Designing a minibinder against a YgiT-type zinc finger protein

The target is a YgiT-type zinc finger protein, or possibly one domain of it, from unclassified Candidatus Altiarchaeales: MSIIKACMRCFSKNVKRHLHHDKVELNYFPLIMDWVCEDCGYRGIPIVFCSEEDYERFISIAESHKSNRDKGD

The starting design is a helical minibinder of 89 residues: SKEEKEILLKLFEEAIKEVEEKIEDEEDKKVAIQHLKAGIAIISSIKDGKREELLELIIKNAKKAKDAYLRAMVLSGNAEAYARIFPND

Predicted starting complex, target first:
């Protein structure tokens, strides 16, 4: 089982937790300020997926629902 | 359909009970419940029959989660992401 964490703003998987010496990462429910996206700088809880497939599916759905043009002009 | 929305809301309610029962750290418990309740409000506001594929995906991921922490993160994070993607729904 793969656990995927993604930025809520840009969907990058490059999210990093601030150093918290009093909490174990897996057993720590995130405070909003503890997570930073290294790609866009967003601070907030990540979107979490239990497989790469589900992450990719989510991104596809999210992008297809925006008022984007079919395949950029 | 409205069936996926009802299923998902029930999962949120069950996740709150699981957090209350299984998470020992009181601050973690409180924050998780706050996020889960915010997620319930978001999902409840979705009109019946909208976003069915996304709701199904959230349900699928929540059912894969192995423990209360992960399930709470999956449910609350996906619901909050929905609100950011579709702010006018």
């Amino acid at each position: 089982m793969s656990i995927i964490k993604a930025c809520m703003r840009c969907f990058s998987k490059n999210v990093k937790r601030h150093l918290h010496h009093d909490k174990v990462e897996l057993n720590y429910f995130p405070l909003i300020m503890d997570w930073v996206c290294e790609d866009c700088g967003y601070r907030g809880i990540p979107i979490v997926f239990c497989s790469e497939e589900d992450y990719e599916r989510f991104i596809s759905i999210a992008e297809s629902h925006k008022s984007n043009r079919d395949k950029g002009d | 359909s409205k069936e996926e929305k009802e299923i998902l809301l029930k999962l949120f309610e069950e996740a709150i009970k699981e957090v209350e029962e299984k998470i020992e750290d009181e601050e973690d418990k409180k924050v998780a419940i706050q996020h889960l309740k915010a997620g319930i409000a978001i999902i409840s506001s979705i009109k019946d029959g909208k976003r069915e594929e996304l709701l199904e995906l959230i349900i699928k991921n929540a059912k894969k989660a192995k423990d209360a922490y992960l399930r709470a993160m999956v449910l609350s994070g996906n619901a909050e992401a929905y609100a950011r993607i579709f702010p006018n729904d």

The site spans a target strand (Ile47 to Phe49), the helix that follows it (including Asp54, Arg57, Phe58 and Ile61), and loop residues such as Met1, Met8, Phe11 and Cys50. The binder meets it with helices 2, 3 and 4. Every structure and outcome here is a model's prediction, and none comes from a laboratory measurement.

1. K66R gives a much poorer predicted binder than the starting design. Binder Lys66, in the loop before helix 4, rests against target Met1. With arginine, the model cannot place the binder reliably. The charge is unchanged, and there are no new contacts to explain so large an effect. Lysine stays.

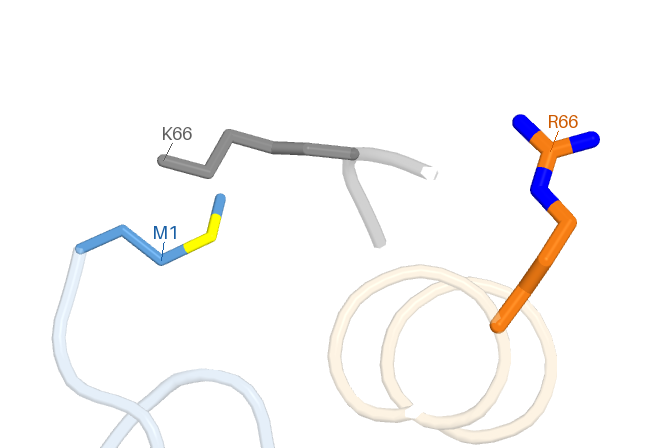
K66R near target Met1, with the variant laid onto the earlier design's pose, the old side chain gray, the new one orange and target residues blue. Throughout, dashed lines are the polar contacts of just the one model drawn; a bond that most other predictions lack is treated as absent in the text.

2. G77S makes binding more likely, by the model. Gly77, in binder helix 4, only grazes the target. Serine lies against target Ile47 and hydrogen-bonds to the backbone of Val48. A small hydroxyl group probably suits this close approach because it can satisfy a strand's backbone while needing little room. This becomes the best design so far.

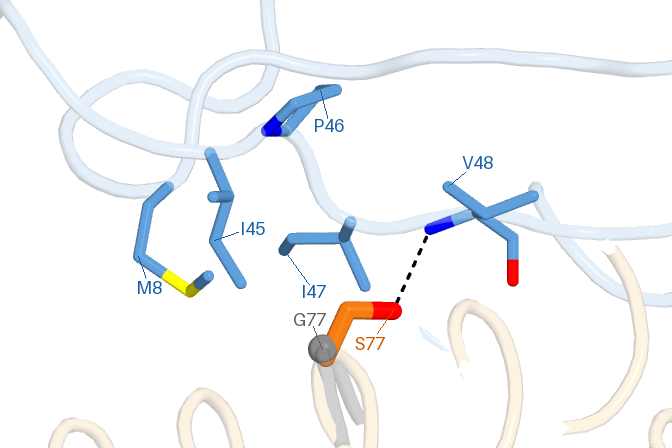
G77S with target Met8, Ile45, Pro46, Ile47 and Val48.

3. K66Y, E80L and P87G together leave predicted binding about level with design 2. Binder Tyr66 keeps the contact with target Met1, so lysine is not essential there. Leu80, in helix 4, adds target Ile45 to the Met8 contact that glutamate made, while position 87 stays off the interface. The extra nonpolar contact brings no net gain, and none of these substitutions is kept.

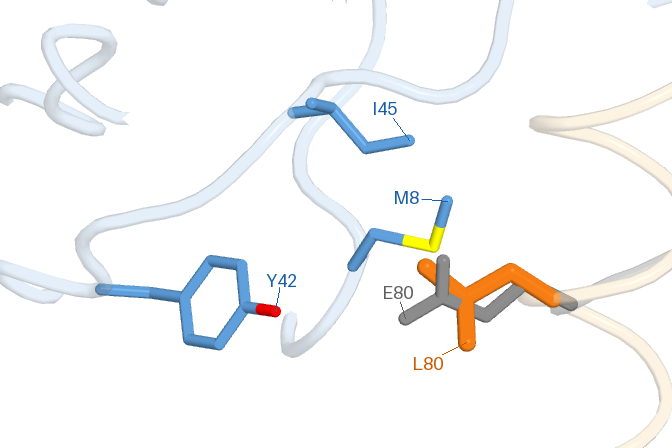
E80L with target Met8, Tyr42 and Ile45.

4. K64L, A81G, R84F and I85M yield a poorer predicted binder than design 2. In helix 3, Leu64 still touches target Cys50 but cannot form lysine's salt bridge to Asp54. In helix 4, Gly81 gives up alanine's packing on target Ile47 and Phe58, Phe84 loses the hydrogen bond to Tyr42, and Met85 trades His65 for Phe11. The lost polar bonds may matter, though no one substitution can be blamed.

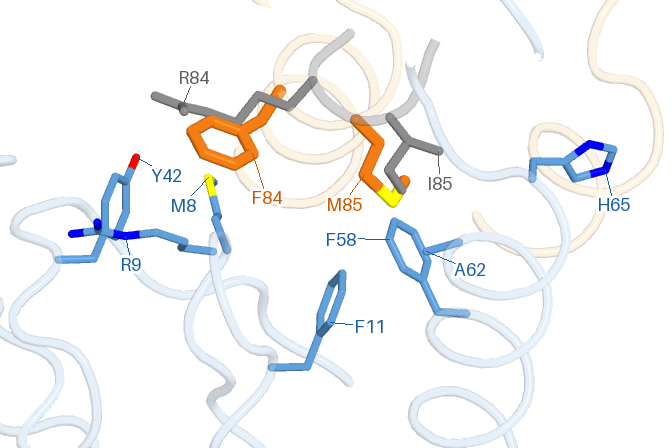
I85M and R84F with target Met8, Arg9, Phe11, Tyr42, Phe58, Ala62 and His65.

5. With E53Q, the binder is about as likely to bind as design 2, by the model. Glutamine leans on target Ile61 just as glutamate does, suggesting that this helix 3 position can do without a negative charge here. Glutamate is retained.

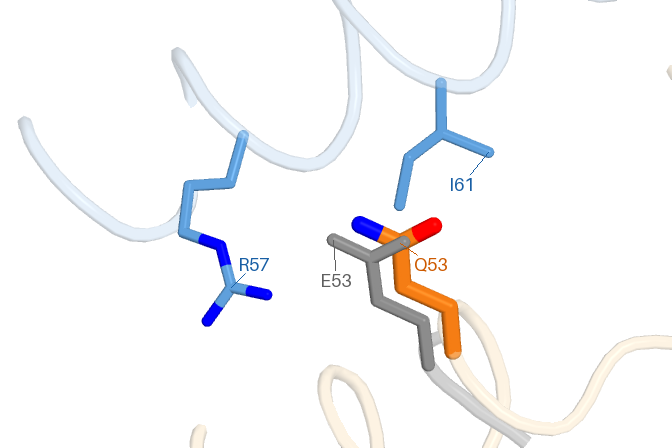
E53Q with target Arg57 and Ile61.

6. A32L, L54A, L70I and E80P make little difference to predicted binding. Binder Ala54 loses leucine's contacts with target Phe58 and Ile61, Ile70 keeps only Ile3, Pro80 scarcely reaches Met8, and position 32 remains clear of the target. New contacts from binder Tyr82, Arg84 and Ile85 may compensate. Design 2 remains the best design so far.

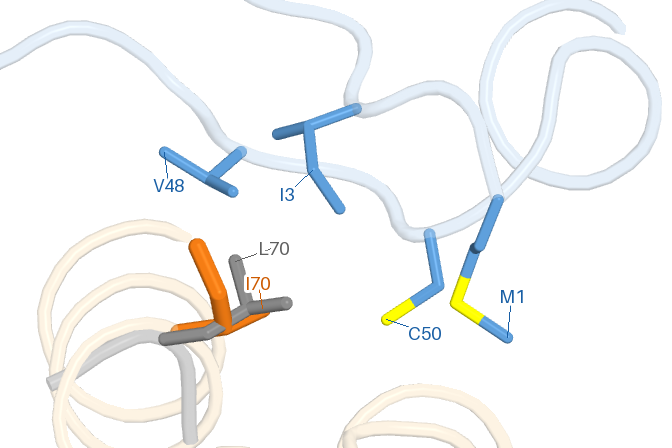
L70I with target Met1, Ile3, Val48 and Cys50.

7. D28V, V31S and E53D produce neither a better nor a poorer predicted binder. In helix 2, Val28 loses aspartate's hydrogen bond to the backbone of target Tyr28, and Ser31 only brushes Leu31. The shorter binder Asp53 no longer reaches target Ile61. These contacts appear dispensable, but with no gain the substitutions are dropped.

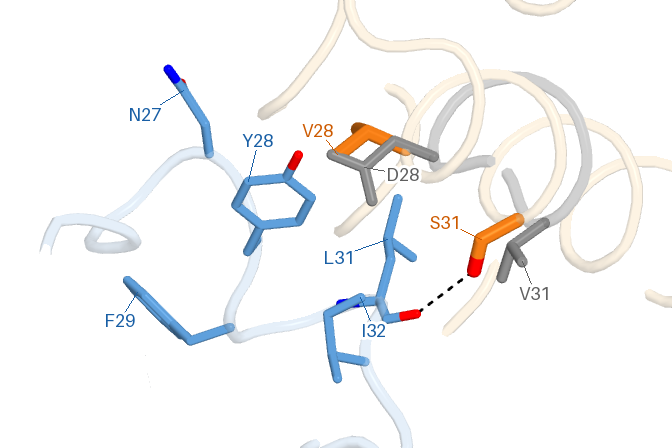
D28V and V31S with target Asn27, Tyr28, Phe29, Leu31 and Ile32.

8. N61H, K66V and S77K leave the binder far less likely to bind than design 2, by the model. No dependable docked structure emerges. Binder Asn61, in helix 3, had hydrogen-bonded to the backbone of target Val48 and Cys50, and Ser77 to that of Val48. Larger side chains may not fit so near the backbone, although the change at sensitive position 66 could also be responsible.

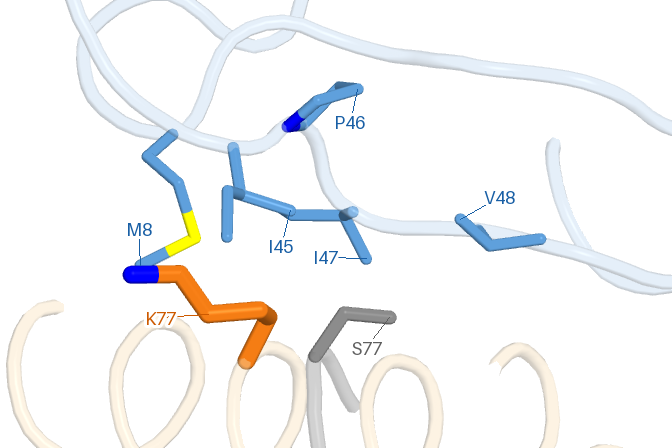
S77K with target Met8, Ile45, Pro46, Ile47 and Val48.

9. A32V, S77G, E80K and F86G result in a much poorer predicted binder. Gly77 forfeits the hydrogen bond to target Val48, and Gly86, just beyond helix 4, loses phenylalanine's contact with target His65. Lys80 still meets target Met8, and Val32 makes no lasting contact. Undoing the serine plausibly accounts for part of the decline, and design 2 stands.

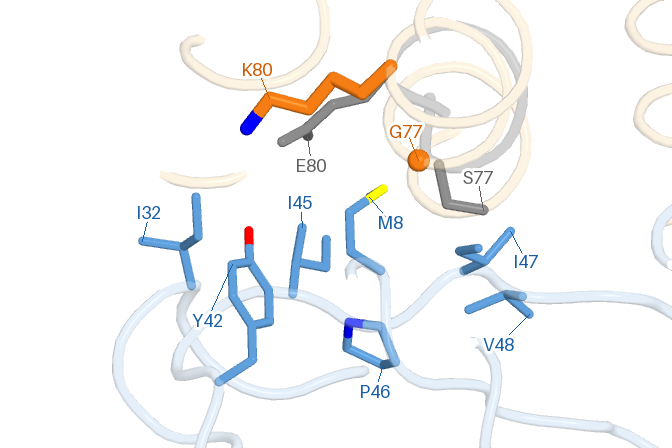
S77G and E80K with target Met8, Ile32, Tyr42, Ile45, Pro46, Ile47 and Val48.

10. After I58V, Y69H, V74M and S76M, binding is less likely than for design 2, by the model. Yet helix 4 gains contacts: His69 with target Tyr28, Met74 with Phe49 and Cys50, and Met76 with Phe29 and Ile45. Binder Val58 does not reach the target. Meanwhile, binder Leu54 leaves target Ile61 and Leu70 leaves Cys50, so the added bulk may be displacing existing packing.

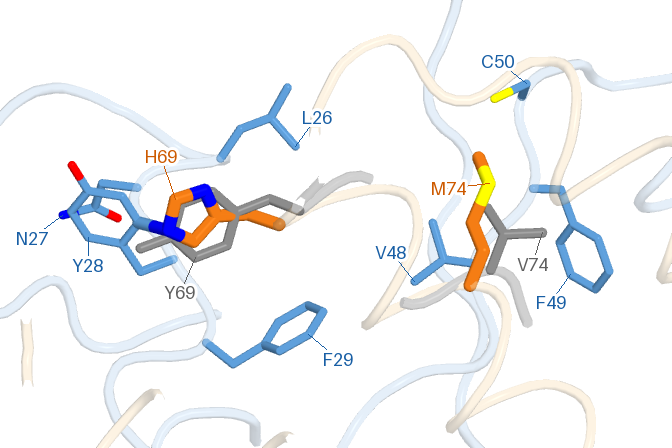
Y69H and V74M with target Leu26, Asn27, Tyr28, Phe29, Val48, Phe49 and Cys50.

11. Combining E27R, L54A, Y69Q and A81Q gives a far poorer predicted binder. Positions 27 and 69 remain marginal, and Ala54 again loses target Phe58 and Ile61, a loss that design 6 tolerated. Gln81 hydrogen-bonds to the backbone of target Met8 but puts a longer, polar side chain among Phe11, Ile47 and Phe58. That may be costly in so hydrophobic a spot. Design 2 is kept.

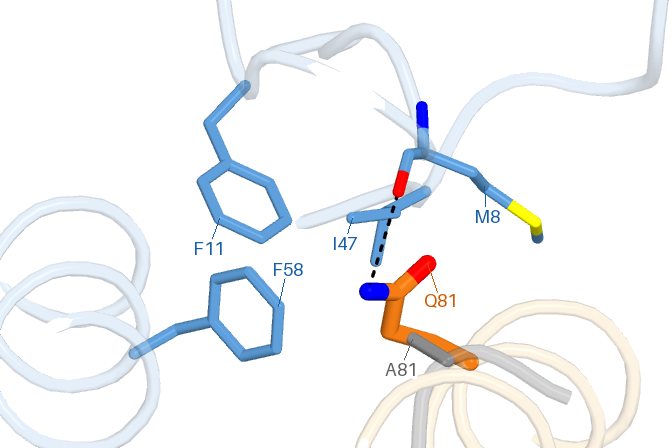
A81Q with target Met8, Phe11, Ile47 and Phe58.

12. L57F alone makes a poorer predicted binder than design 2. Leu57, in binder helix 3, sits against target Asp54, Arg57 and Phe58. Phenylalanine reaches Phe49 and Ile61 as well, but binder Leu54 and Asn78 both lose touch with target Phe58. The ring seems to win its contacts at its neighbors' expense, and leucine stays.

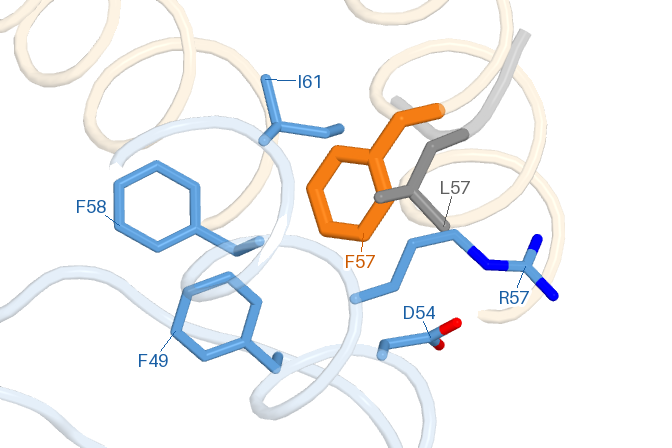
L57F with target Phe49, Asp54, Arg57, Phe58 and Ile61.

13. V31S, L54M, M73E and E80F give a better predicted binder than design 2. Glu73, in helix 4, forms a salt bridge with target Lys5 while keeping methionine's contact with Val48. Phe80 covers target Met8 and Ile45, Met54 preserves the packing on Phe58 and Ile61, and Ser31 shifts from Leu31 to Phe29. The charge pair and the aromatic cover are both plausible contributors, but neither is tested alone. All four substitutions enter the best design so far.

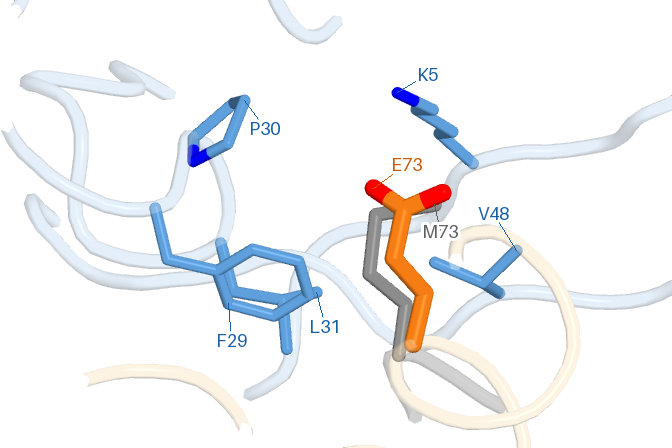
M73E with target Lys5, Phe29, Pro30, Leu31 and Val48.

14. With D28V, R51H and N78M, the likelihood of binding is much the same as for design 13, by the model. Met78, in helix 4, exchanges asparagine's Phe58 contact and Val48 backbone hydrogen bond for packing on target Phe49. Val28 loses a hydrogen bond to the backbone of target Phe29, and loop residue His51 stays clear of the target. Gains elsewhere may offset the losses, and the set is not adopted.

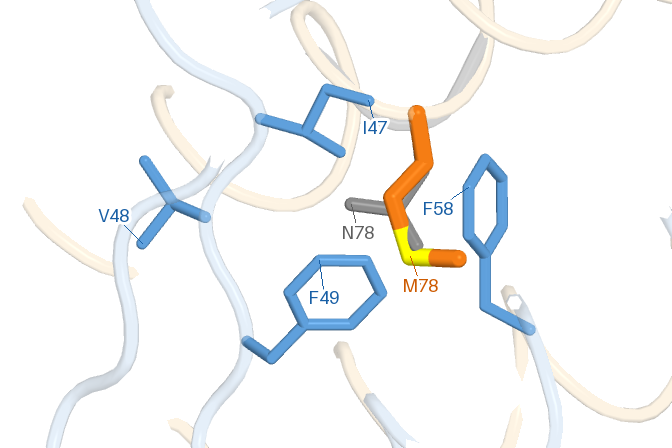
N78M with target Ile47, Val48, Phe49 and Phe58.

15. A32L, N78M and I85V make the binder more likely to bind than design 13, by the model. Met78 again settles on target Phe49, Leu32 loses alanine's contact with Phe29, and Val85 adds Phe11 to its neighbors Phe58 and Ala62. Binder Arg84 regains its hydrogen bond to target Tyr42, while Glu73 loses its salt bridge. Since the other two substitutions appeared in neutral designs, the smaller valine may be what helps, though it is not isolated. This is now the best design so far.

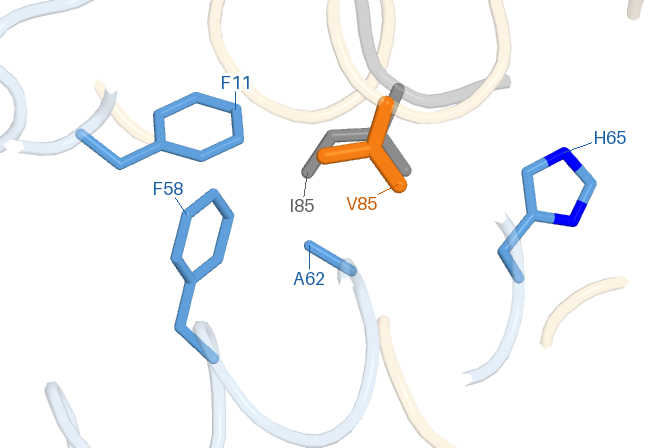
I85V with target Phe11, Phe58, Ala62 and His65.

16. A65T, L70F and R84Y yield a much poorer predicted binder than design 15. Phe70, in helix 4, keeps target Ile3 but loses Cys50, which loop residue Thr65 only skims, as alanine did. Tyr84 keeps target Met8 but loses both Phe11 and the hydrogen bond to Tyr42. Rigid rings apparently fit one or both positions less well than the flexible side chains they replace.

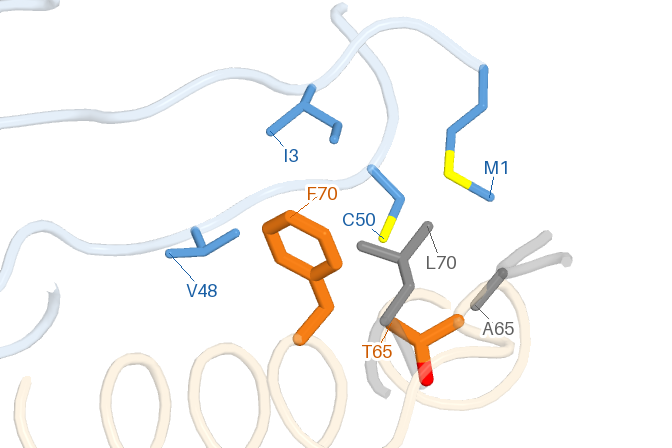
L70F and A65T with target Met1, Ile3, Val48 and Cys50.

17. E53K, L57I, A65K and L70I make binding far less likely, by the model. In design 15, binder Glu53 forms a salt bridge with target Arg57, and lysine there may be repelled instead. Ile57 loses target Asp54 and Phe58, and Ile70 barely reaches Ile3 and Cys50, though Lys65 now packs against Cys50. Charge reversal and looser packing could both contribute. Design 15 stands.

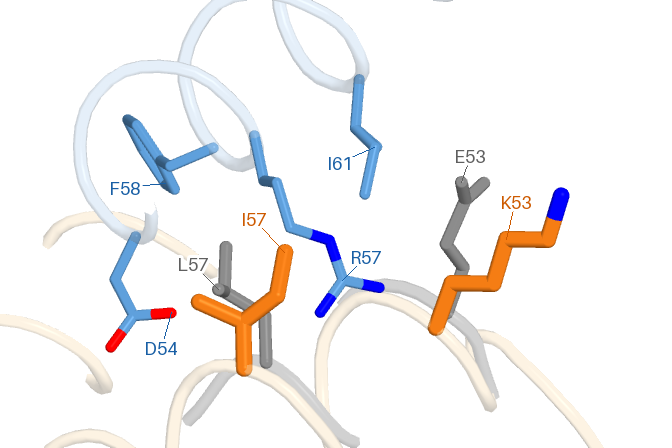
L57I and E53K with target Asp54, Arg57, Phe58 and Ile61.

18. L57F, K64L, S77G and R84M produce a far poorer predicted binder than design 15. Leu64 loses its polar bonds to target Ser51 and Asp54, Gly77 the bond to Val48, and Met84 the bond to Tyr42. As Phe57 reaches target Phe49, binder Asn61 loses that contact and its own Val48 hydrogen bond. Much of the polar network is gone, which probably outweighs the restored salt bridge from binder Glu73 to target Lys5.

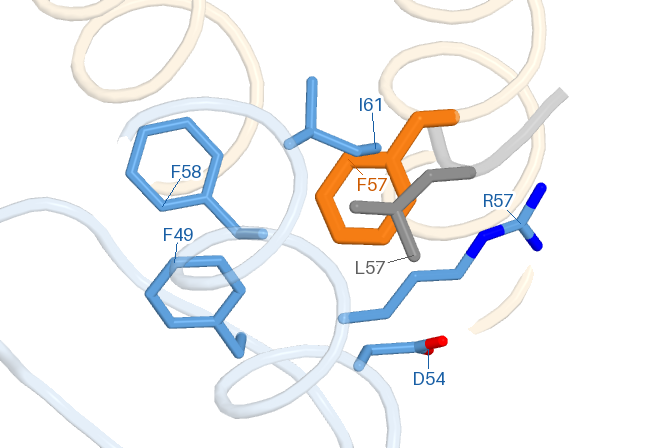
L57F with target Phe49, Asp54, Arg57, Phe58 and Ile61.

19. With E53R, L70V, M78S and A81R, the binder is much less likely to bind than design 15, by the model. The prediction settles on no reliable complex, so any explanation is tentative. Binder Arg81 would push a large charged group toward target Ile47 and Phe58, and binder Arg53 would face target Arg57. The smaller Val70 and Ser78 would also offer less packing surface.

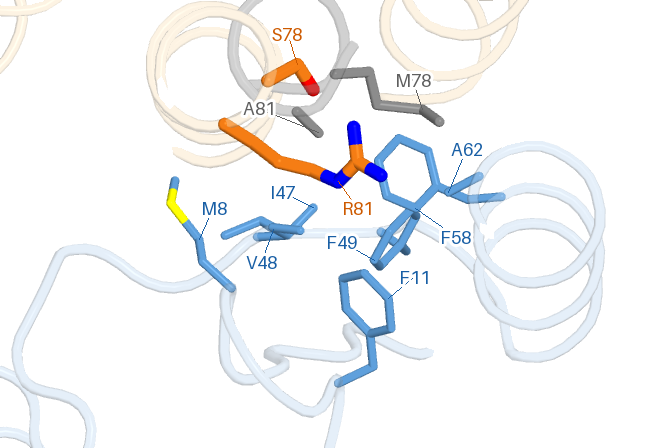
A81R and M78S with target Met8, Phe11, Ile47, Val48, Phe49, Phe58 and Ala62.

Design 15 is the best overall, a far better predicted binder than the start, with a confidently modelled interface. It carries V31S, A32L, L54M, M73E, G77S, N78M, E80F and I85V: SKEEKEILLKLFEEAIKEVEEKIEDEEDKKSLIQHLKAGIAIISSIKDGKREEMLELIIKNAKKAKDAYLRAEVLSSMAFAYARVFPND

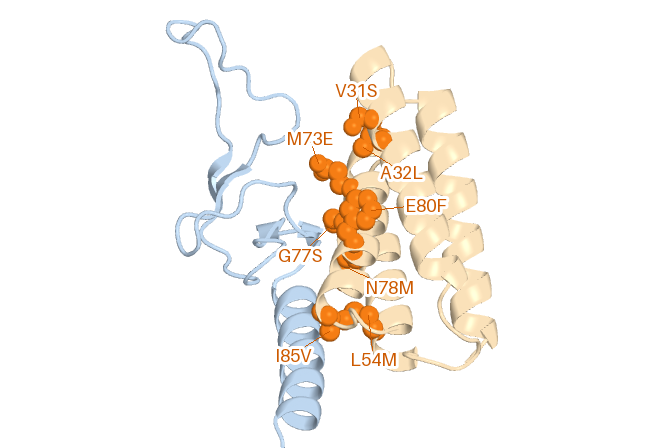
The whole final complex, with the target pale blue, the binder pale orange and the side chains that differ from the start as orange spheres.

The predictions favor an interface carried by binder helices 3 and 4, with little need for helix 2 contacts. Along the target's strand, they favor compact polar side chains that hydrogen-bond to the backbone: Asn61 and, with the clearest evidence, Ser77. Over the hydrophobic surface around target Phe58, they favor nonpolar residues of matched size, namely Met54, Leu57, Met78, Ala81 and Val85. Binder Leu70 covers target Ile3 and Cys50, and Phe80 covers Met8 and Ile45. At the edges, the favored designs pair binder Lys64 with target Asp54 and Arg84 with Tyr42, and keep an acidic or neutral residue at position 53, near target Arg57.

Substitutions tested singly argue against arginine at binder position 66, phenylalanine at 57 and glycine at 77. Combined substitutions suggest, less firmly, avoiding positive charge at 53, large polar residues at 81, and the loss of polar bonds at 64 and 84. Throughout, the predictions reward a close fit more consistently than added contacts.